# Fitting a nanobody to a cupin domain, swap by swap

A tyrosine stands on one strand of this target, offering both an aromatic face to lean on and a hydroxyl for hydrogen bonding. Around it lie further strands and a loop rich in charged residues. The protein is a cupin type-2 domain-containing protein from Micromonospora, and the sequence may cover just one domain of it.

Target: MHRALLPFPSAAPAPFEVARWSVAPKTSNDLDVHRSREVWIIVSGSGTLTWGANQTAVLRAGDIAAFESKVPHQIHNDGPDPLLAISLYWLQEGD

The binder is a nanobody (VHH) of 113 residues.

Starting design: QVQLQESGGGLVQAGGSLRLSCAASGNILSGNSMGWYRQAPGKEREFVAAIFGNGETDYADSVKGRFTISRDNAKNTVYLQMNSLKPEDTAVYYCASGKGAYWGQGTQVTVSS

Folding the sequences together gives this model.
Amino acid sequence: MHRALLPFPSAAPAPFEVARWSVAPKTSNDLDVHRSREVWIIVSGSGTLTWGANQTAVLRAGDIAAFESKVPHQIHNDGPDPLLAISLYWLQEGD
Amino acid sequence: QVQLQESGGGLVQAGGSLRLSCAASGNILSGNSMGWYRQAPGKEREFVAAIFGNGETDYADSVKGRFTISRDNAKNTVYLQMNSLKPEDTAVYYCASGKGAYWGQGTQVTVSS
């Protein structure tokens, strides 16, 4: 059995969302642009992040990226293994 | 195993309306964000709308004020109400959970002038 992931038990929902996602070798995820702010935590693998107008960086396991509201972002997995990541994202008042 | 199934697409005249549905099987809607994305021919799939576990909503600028996302947890279903449709809204619309952990098969929306 894989570990069951439970939402926060709560009388009120958490003020953020959490997602686990992956990018297959030699592919990219979707180019994403949204009002919500977002943090990526790279769990394993590596990839080339593109964000903003034309910024790029290589992300590896243990790296953390943060995106302000409406900053475009996308990652391409150039490697032979899946890139695994966790996102935290939320809507901030005033955005 | 989670499965998402979109429905409600079709052909509509500009200025018209459609309501898309995304039925989820499995225990997914409570506490998780759900969203709609769309892909027009020759373009990358783009964000359209999201509804968060706390009920807040987010929209792409191109649809804000015209589209409304909502959720009925009793029916395990997410909706996208699309009003004032334009030809540029023509695309395959996909339902997604979270940041795309699960995707539906898509439903075609075609807006004619």

Residues are numbered sequentially along each chain, without an antibody numbering scheme. All structures and binding effects described here are computed, and none is measured.

At the start, the target's Tyr89 meets a side chain from each of the nanobody's binding loops: Ser33 in CDR1, Phe52 in CDR2 and Lys99 in CDR3. The nanobody's framework joins in too, with Arg45 and Asp61 forming salt bridges to the target's Asp30 and Lys70. A script picks the swaps and applies them to the best design so far, called the template.

## Lys99→Arg and Ala101→Ser

Both swaps fall in CDR3. Lys99 rests on the target's Ala19 and Tyr89, hydrogen bonds to its His34, and forms salt bridges with its Asp32 and Glu38. Ala101 only grazes the target's Arg20.

The design is superior by the score and becomes the template. Arg99 keeps the Glu38 salt bridge, lies against the target's His34, Glu38 and Tyr89, and hydrogen bonds to its Ser36. Ser101 bonds to the backbone of Arg20. Arginine's flat, charged tip can pack and donate hydrogen bonds at once, while serine brings a hydroxyl that alanine lacks. Either could account for the gain.

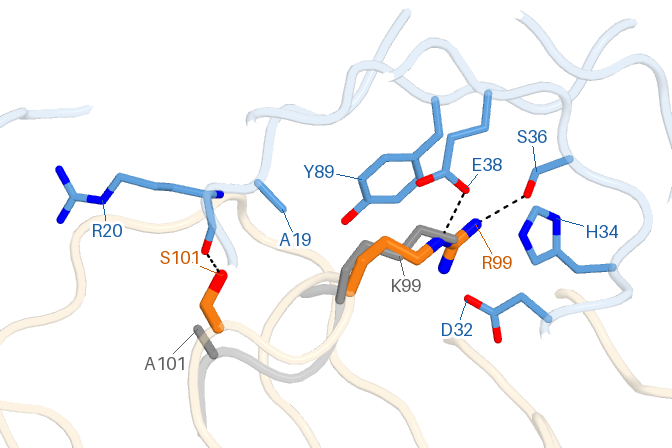
Lys99→Arg and Ala101→Ser near the target's Arg20, His34, Ser36, Glu38 and Tyr89, with old side chains gray, new ones orange and target residues blue. In every panel, a dashed line is a polar contact in that particular model; some don't hold up in repeat predictions, and the text doesn't count them.

## Phe52→Gln and Arg99→Lys

Phe52, in CDR2, nestles against the target's Glu17, Tyr89, Trp90 and Leu91. It becomes glutamine, while Arg99, the partner of the target's Ser36 and Glu38, returns to lysine.

The result is far inferior by the score, and the model cannot place the nanobody reliably. Lysine is workable in the starting design, so suspicion falls on the lost ring, though this pair cannot settle the matter.

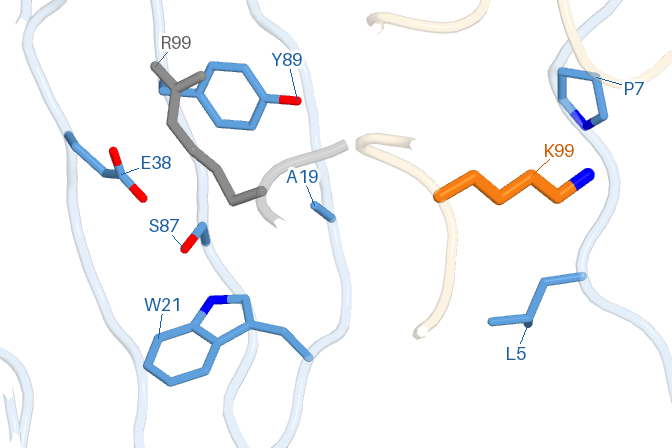
Arg99→Lys, laid onto the template's pose, near the target's Ala19, Trp21, Glu38 and Tyr89.

## Gly100→Ile

Gly100 sits in CDR3 and makes only glancing contact with the target's Trp21.

With isoleucine here, the nanobody is much less likely to bind, by the model, and has no dependable pose. So light a contact explains little. Glycine permits backbone angles that a branched residue resists, and the loop may need that freedom.

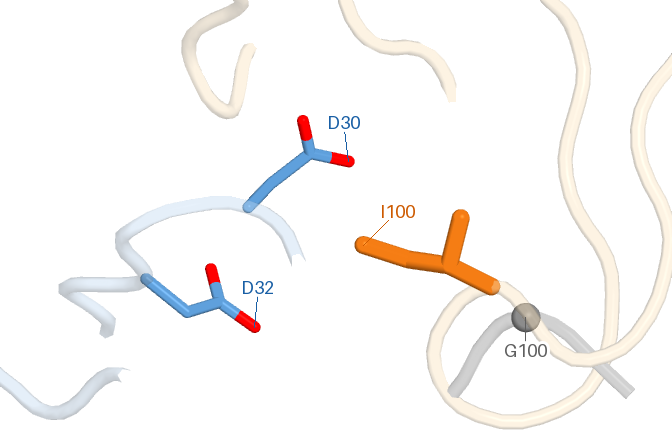
Gly100→Ile, shown with the target's Asp30 and Asp32.

## Phe52→Tyr

This swap adds just a hydroxyl to the CDR2 ring that lies among the target's Glu17, Tyr89, Trp90 and Leu91.

The modelled interface deteriorates sharply, leaving no trustworthy arrangement of the chains. The ring's tip may have no spare room, or the hydroxyl may end up buried without a partner.

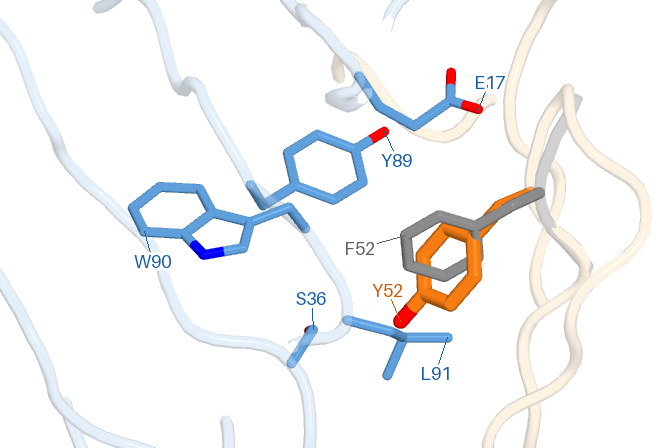
Phe52→Tyr, overlaid on the template's pose, among the target's Glu17, Ser36, Tyr89, Trp90 and Leu91.

## Asp58→Tyr

Asp58, in CDR2, hydrogen bonds to the backbone of the target's Arg35 and Ser36 and touches its Arg35 and Leu91.

By the score, the tyrosine version is greatly inferior, and its placement is uncertain. A short carboxylate is well suited to accepting hydrogen bonds from a loop's backbone. A long, neutral ring probably cannot reproduce that geometry.

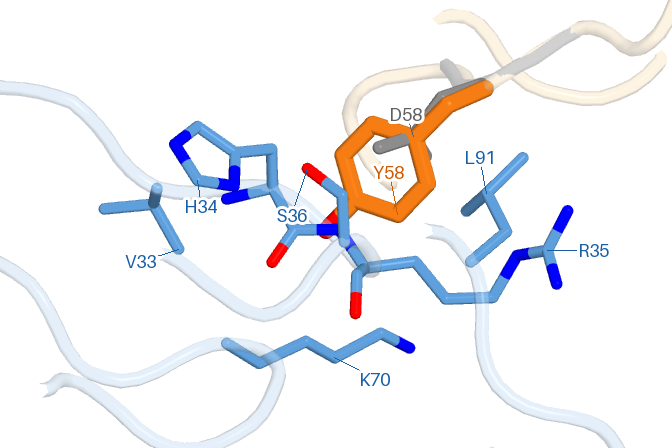
Asp58→Tyr, set onto the template's pose, beside the target's His34, Arg35, Ser36 and Leu91.

## Gly98→Tyr

Gly98, next to Arg99 in CDR3, brushes the target's Ala19 and Tyr89.

The model finds this design far less likely to bind and settles on no convincing complex. What looks like a gap beside the glycine may be too narrow for a ring.

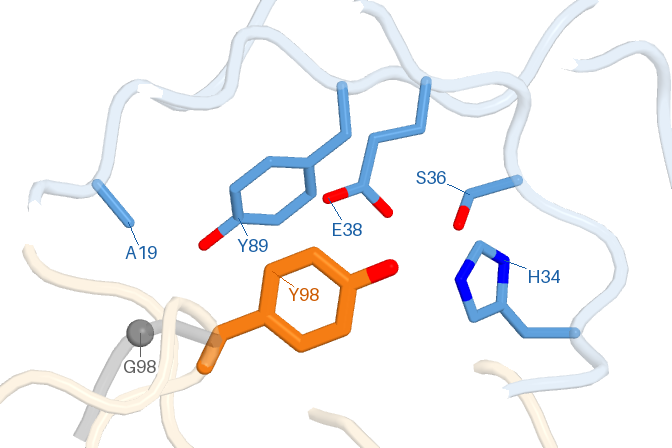
Gly98→Tyr, placed in the template's pose, near the target's Ala19, His34, Glu38 and Tyr89.

## Phe52→Gln

Here glutamine alone replaces the CDR2 ring that contacts the target's Glu17, Tyr89, Trp90 and Leu91. Arg99 stays.

The modelled interface deteriorates severely, again without a reliable pose, so this swap is enough to cause a collapse like that of the earlier pair. Taken with tyrosine, it suggests that the spot wants a nonpolar ring of phenylalanine's size.

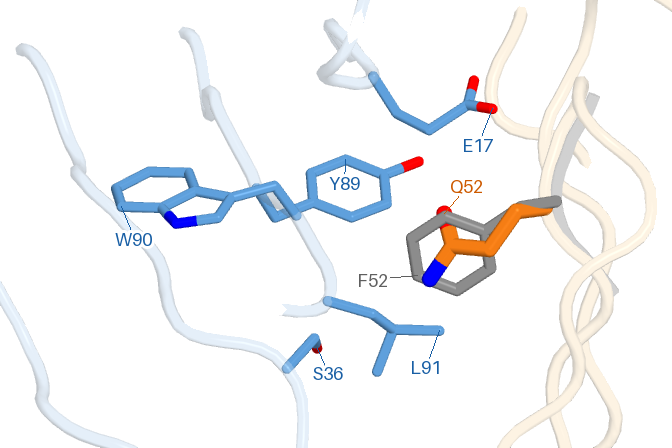
Phe52→Gln, laid onto the template's pose, facing the target's Glu17, Tyr89, Trp90 and Leu91.

## Gly31→Phe and Asp58→Ser

Gly31, in CDR1, shares a backbone hydrogen bond with the target's Val18. Asp58, in CDR2, holds the backbone of the target's Arg35 and Ser36.

Together the swaps are far inferior by the score, and no clear docking emerges. Phenylalanine could disturb the close approach of the backbones, and serine lacks aspartate's charge and reach. The blame cannot be divided.

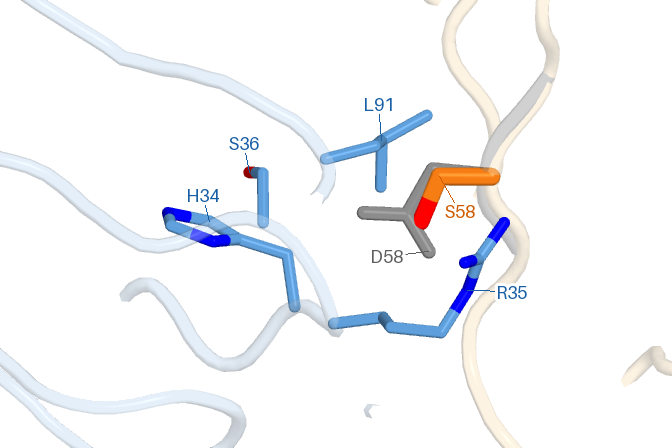
Asp58→Ser, superimposed on the template's pose, with the target's His34, Arg35, Ser36 and Leu91.

## Gly98→Val

Valine is a smaller addition than tyrosine at this CDR3 position, where glycine skims the target's Ala19 and Tyr89.

It too leaves the nanobody much less likely to bind, by the model, with its position unresolved. Either space is very tight or the loop depends on glycine's flexibility.

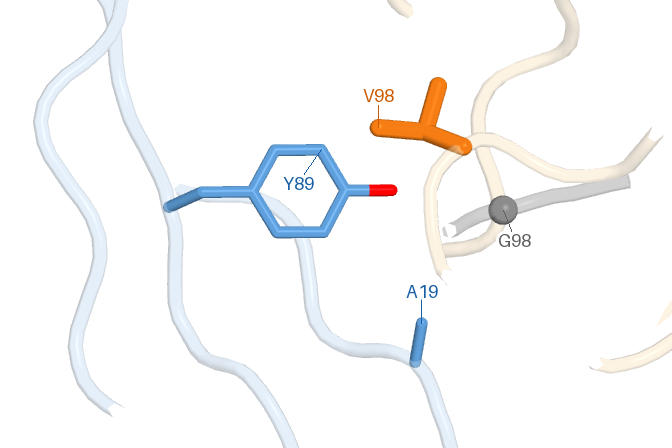
Gly98→Val, mapped onto the template's pose, next to the target's Ala19 and Tyr89.

## Ser33→Ala

Ser33, in CDR1, lies against the target's Glu17 and Tyr89. It hydrogen bonds to Tyr89, and its backbone bonds to Glu17.

The modelled interface improves, and this design becomes the template. Ala33 gives up the bond to Tyr89 but keeps the other contacts. Elsewhere, the nanobody's Arg99 gains a hydrogen bond to the target's His34, although its Lys64 comes close to the like-charged target Arg35. A hydroxyl must shed water to enter an interface, and serine's bond may not repay that cost as well as a simple methyl against the ring.

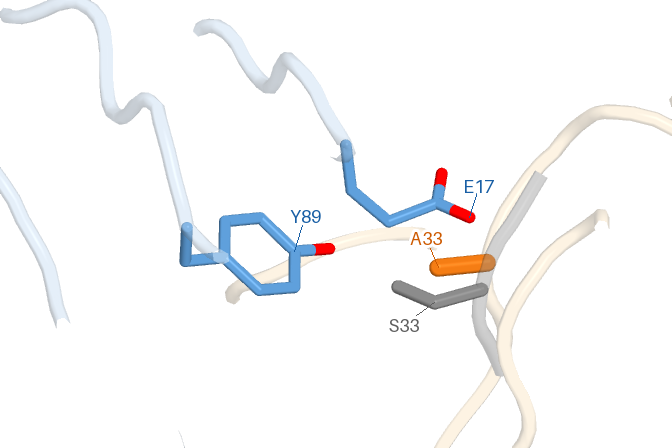
Ser33→Ala against the target's Glu17 and Tyr89.

## Glu56→Leu and Arg99→Gly

Glu56, in CDR2, leans on the target's Leu91. Arg99, in CDR3, engages the target's His34, Ser36, Glu38 and Tyr89.

This combination is far inferior by the score. Leu56 still touches Leu91, while Gly99 offers only a backbone hydrogen bond to Tyr89. The nanobody's Asp58 also loses its bonds to the target's Ser36, though it gains a salt bridge with Arg35. Removing arginine's network is the likelier cause, but both swaps are in play.

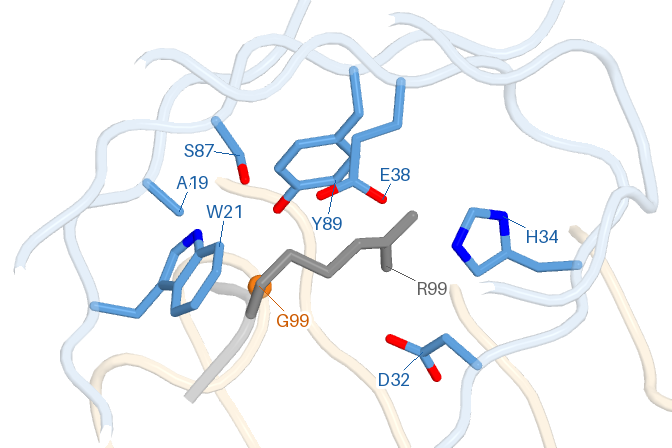
Arg99→Gly near the target's Asp32, His34, Glu38 and Tyr89.

## Glu56→Gln

This swap removes the charge from the CDR2 residue resting on the target's Leu91 while keeping its shape.

The design is about level by the score, so the template keeps glutamate. Gln56 makes the same contact, and the nanobody's Asp58 picks up a salt bridge with the target's Arg35. The charge at position 56 seems to matter little.

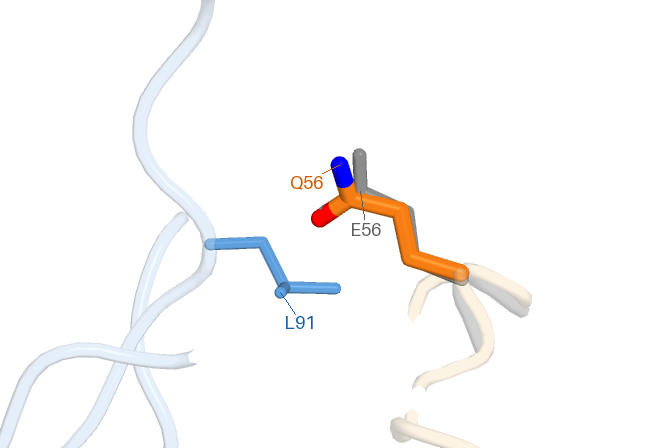
Glu56→Gln beside the target's Leu91.

## Phe52→Tyr and Ser101→Tyr

Tyrosine replaces both Phe52, which sits against the target's Glu17 and Tyr89 through Leu91, and Ser101, which bonds to the backbone of the target's Arg20.

Binding becomes far less likely, by the model, and no credible pose appears. Tyr52 alone does similar damage on the previous template, so little can be concluded about Tyr101.

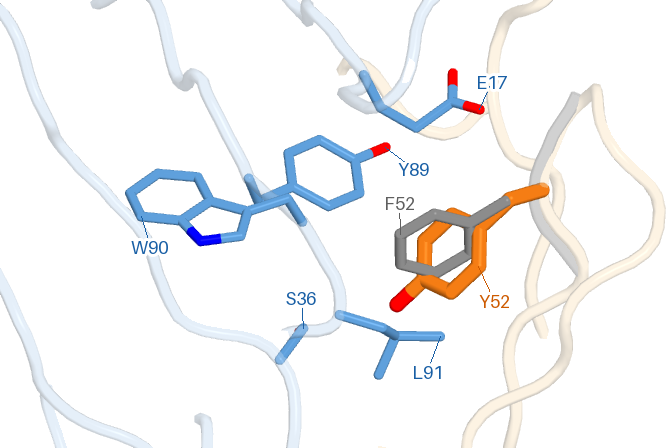
Phe52→Tyr, laid onto the template's pose, with the target's Glu17, Tyr89, Trp90 and Leu91.

## Ala33→Ser and Asn54→Thr

Ala33, which touches the target's Glu17 and Tyr89, returns to serine. Asn54, in CDR2, rests on the target's Pro13 and becomes threonine.

The modelled interface deteriorates badly, and the docking becomes unreliable. This sequence differs from the previous template only by Thr54, which points to that swap. The Pro13 contact hardly explains it, but asparagine often supports tight turns that branched threonine fits poorly.

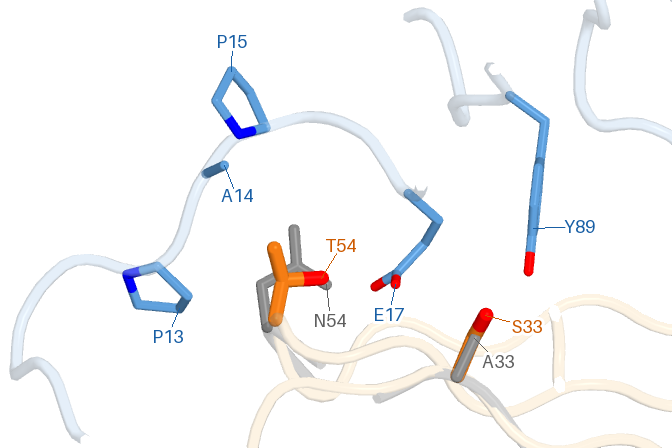
Ala33→Ser and Asn54→Thr, overlaid on the template's pose, near the target's Pro13, Pro15, Glu17 and Tyr89.

## Glu56→Leu

Leucine now comes by itself to the CDR2 position where glutamate lies on the target's Leu91.

The nanobody is more likely to bind, by the model, and Leu56 joins the template. It keeps the Leu91 contact, and the framework's Phe47 gains a backbone hydrogen bond with the target's Leu31. Since glutamine changes little, the benefit probably comes from matching one nonpolar side chain to another. The result also pins the earlier loss with Leu56 and Gly99 on the glycine.

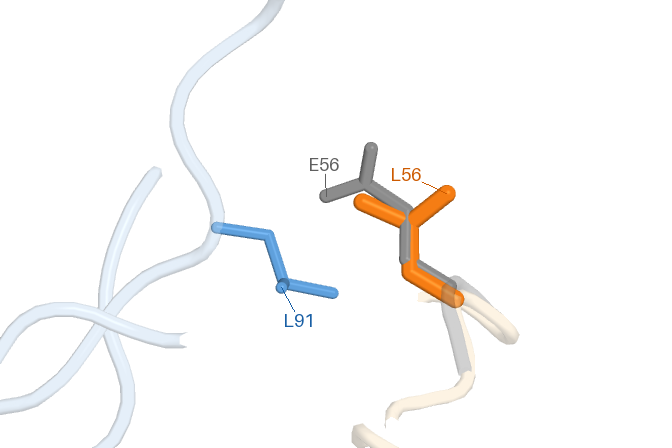
Glu56→Leu against the target's Leu91.

## Gly98→Ser

Serine puts a small polar side chain on the CDR3 glycine that lightly touches the target's Ala19 and Tyr89.

By the score, it is far inferior. Ser98 does settle against Ala19, and the nanobody's Phe52 gains contact with the target's Ser36. But the framework loosens: Tyr37 leaves the target's Asp30, and Arg45 and Phe47 lose their backbone bonds to its Leu31. As with valine and tyrosine, a side chain here may crowd the target or reshape the loop.

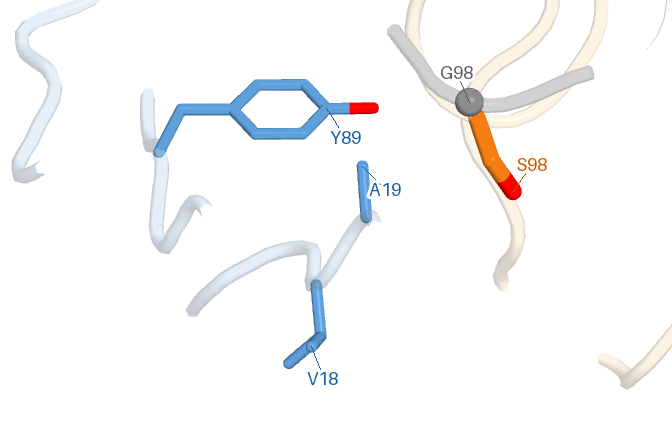
Gly98→Ser near the target's Val18, Ala19 and Tyr89.

## Arg99→Glu and Tyr102→Trp

In CDR3, Arg99 pairs with the target's Glu38 and bonds to its His34 and Ser36, while Tyr102 lies on the target's Met1.

The modelled interface deteriorates greatly, and the nanobody shifts. Glu99 touches the target's Ala19 and Tyr89 but sits near its acidic Asp32 and Glu38. Trp102 finds no lasting partner, and framework contacts with the target's Asp30 and Leu31 vanish. Charge repulsion is a plausible cause, though tryptophan may contribute.

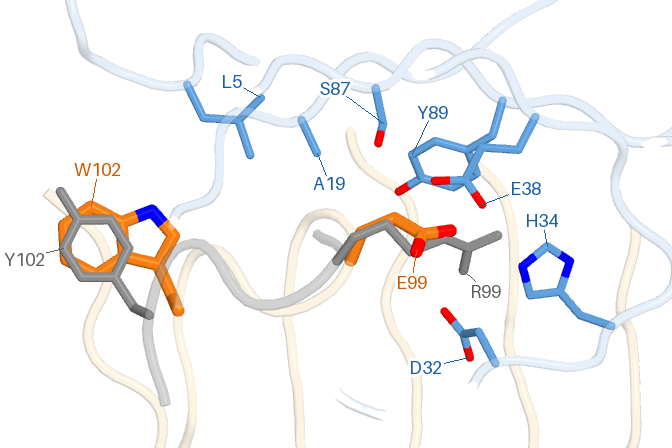
Arg99→Glu and Tyr102→Trp, with the target's Ala19, Asp32, Glu38 and Tyr89.

## Leu56→Trp

The CDR2 leucine that meets the target's Leu91 becomes a much larger aromatic residue.

This design is far less likely to bind, by the model, and the template keeps leucine. Trp56 still touches Leu91, so the contacts do not explain the drop. The rigid double ring may simply be too bulky.

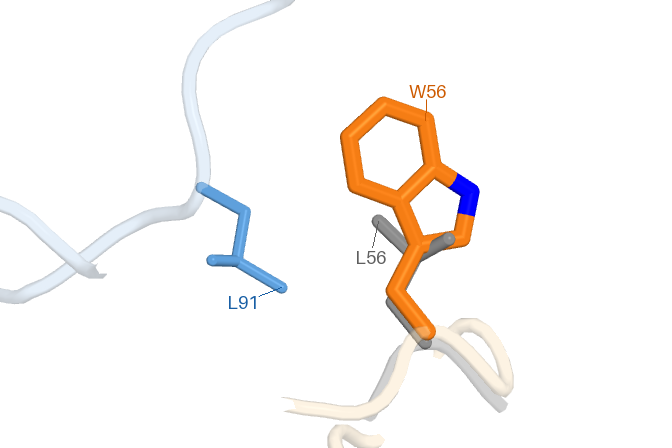
Leu56→Trp next to the target's Leu91.

## What this target wants

The best design carries Ser33→Ala, Glu56→Leu, Lys99→Arg and Ala101→Ser. It is far superior to the start by the score, and its interface is predicted with confidence.

Final design: QVQLQESGGGLVQAGGSLRLSCAASGNILSGNAMGWYRQAPGKEREFVAAIFGNGLTDYADSVKGRFTISRDNAKNTVYLQMNSLKPEDTAVYYCASGRGSYWGQGTQVTVSS

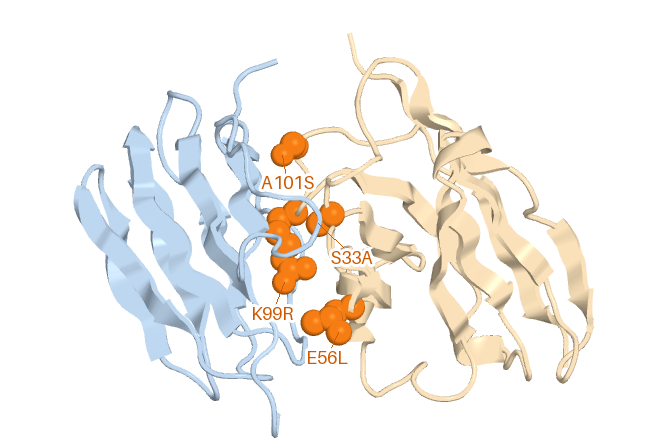
The whole final complex, with the target pale blue, the nanobody pale orange and the side chains that differ from the start as orange spheres.

The predictions favor closely fitted nonpolar side chains around the target's Tyr89 and Leu91: a small alanine at nanobody position 33, phenylalanine at 52 and a medium-sized leucine at 56.

On the polar side, they favor the nanobody's Arg99 reaching the target's His34, Ser36 and Glu38, and its Asp58 holding the backbone of the target's Arg35 and Ser36. Ser101 adds a bond to the target's Arg20 backbone, though its own benefit is never isolated. The framework's Arg45 and Asp61 pair with the target's Asp30 and Lys70, but are never varied.

The predictions argue against side chains at the nanobody's Gly98, branched replacements for Gly100 or Asn54, polar groups at 52, large rings at 56 or 58, and giving up the positive charge at 99.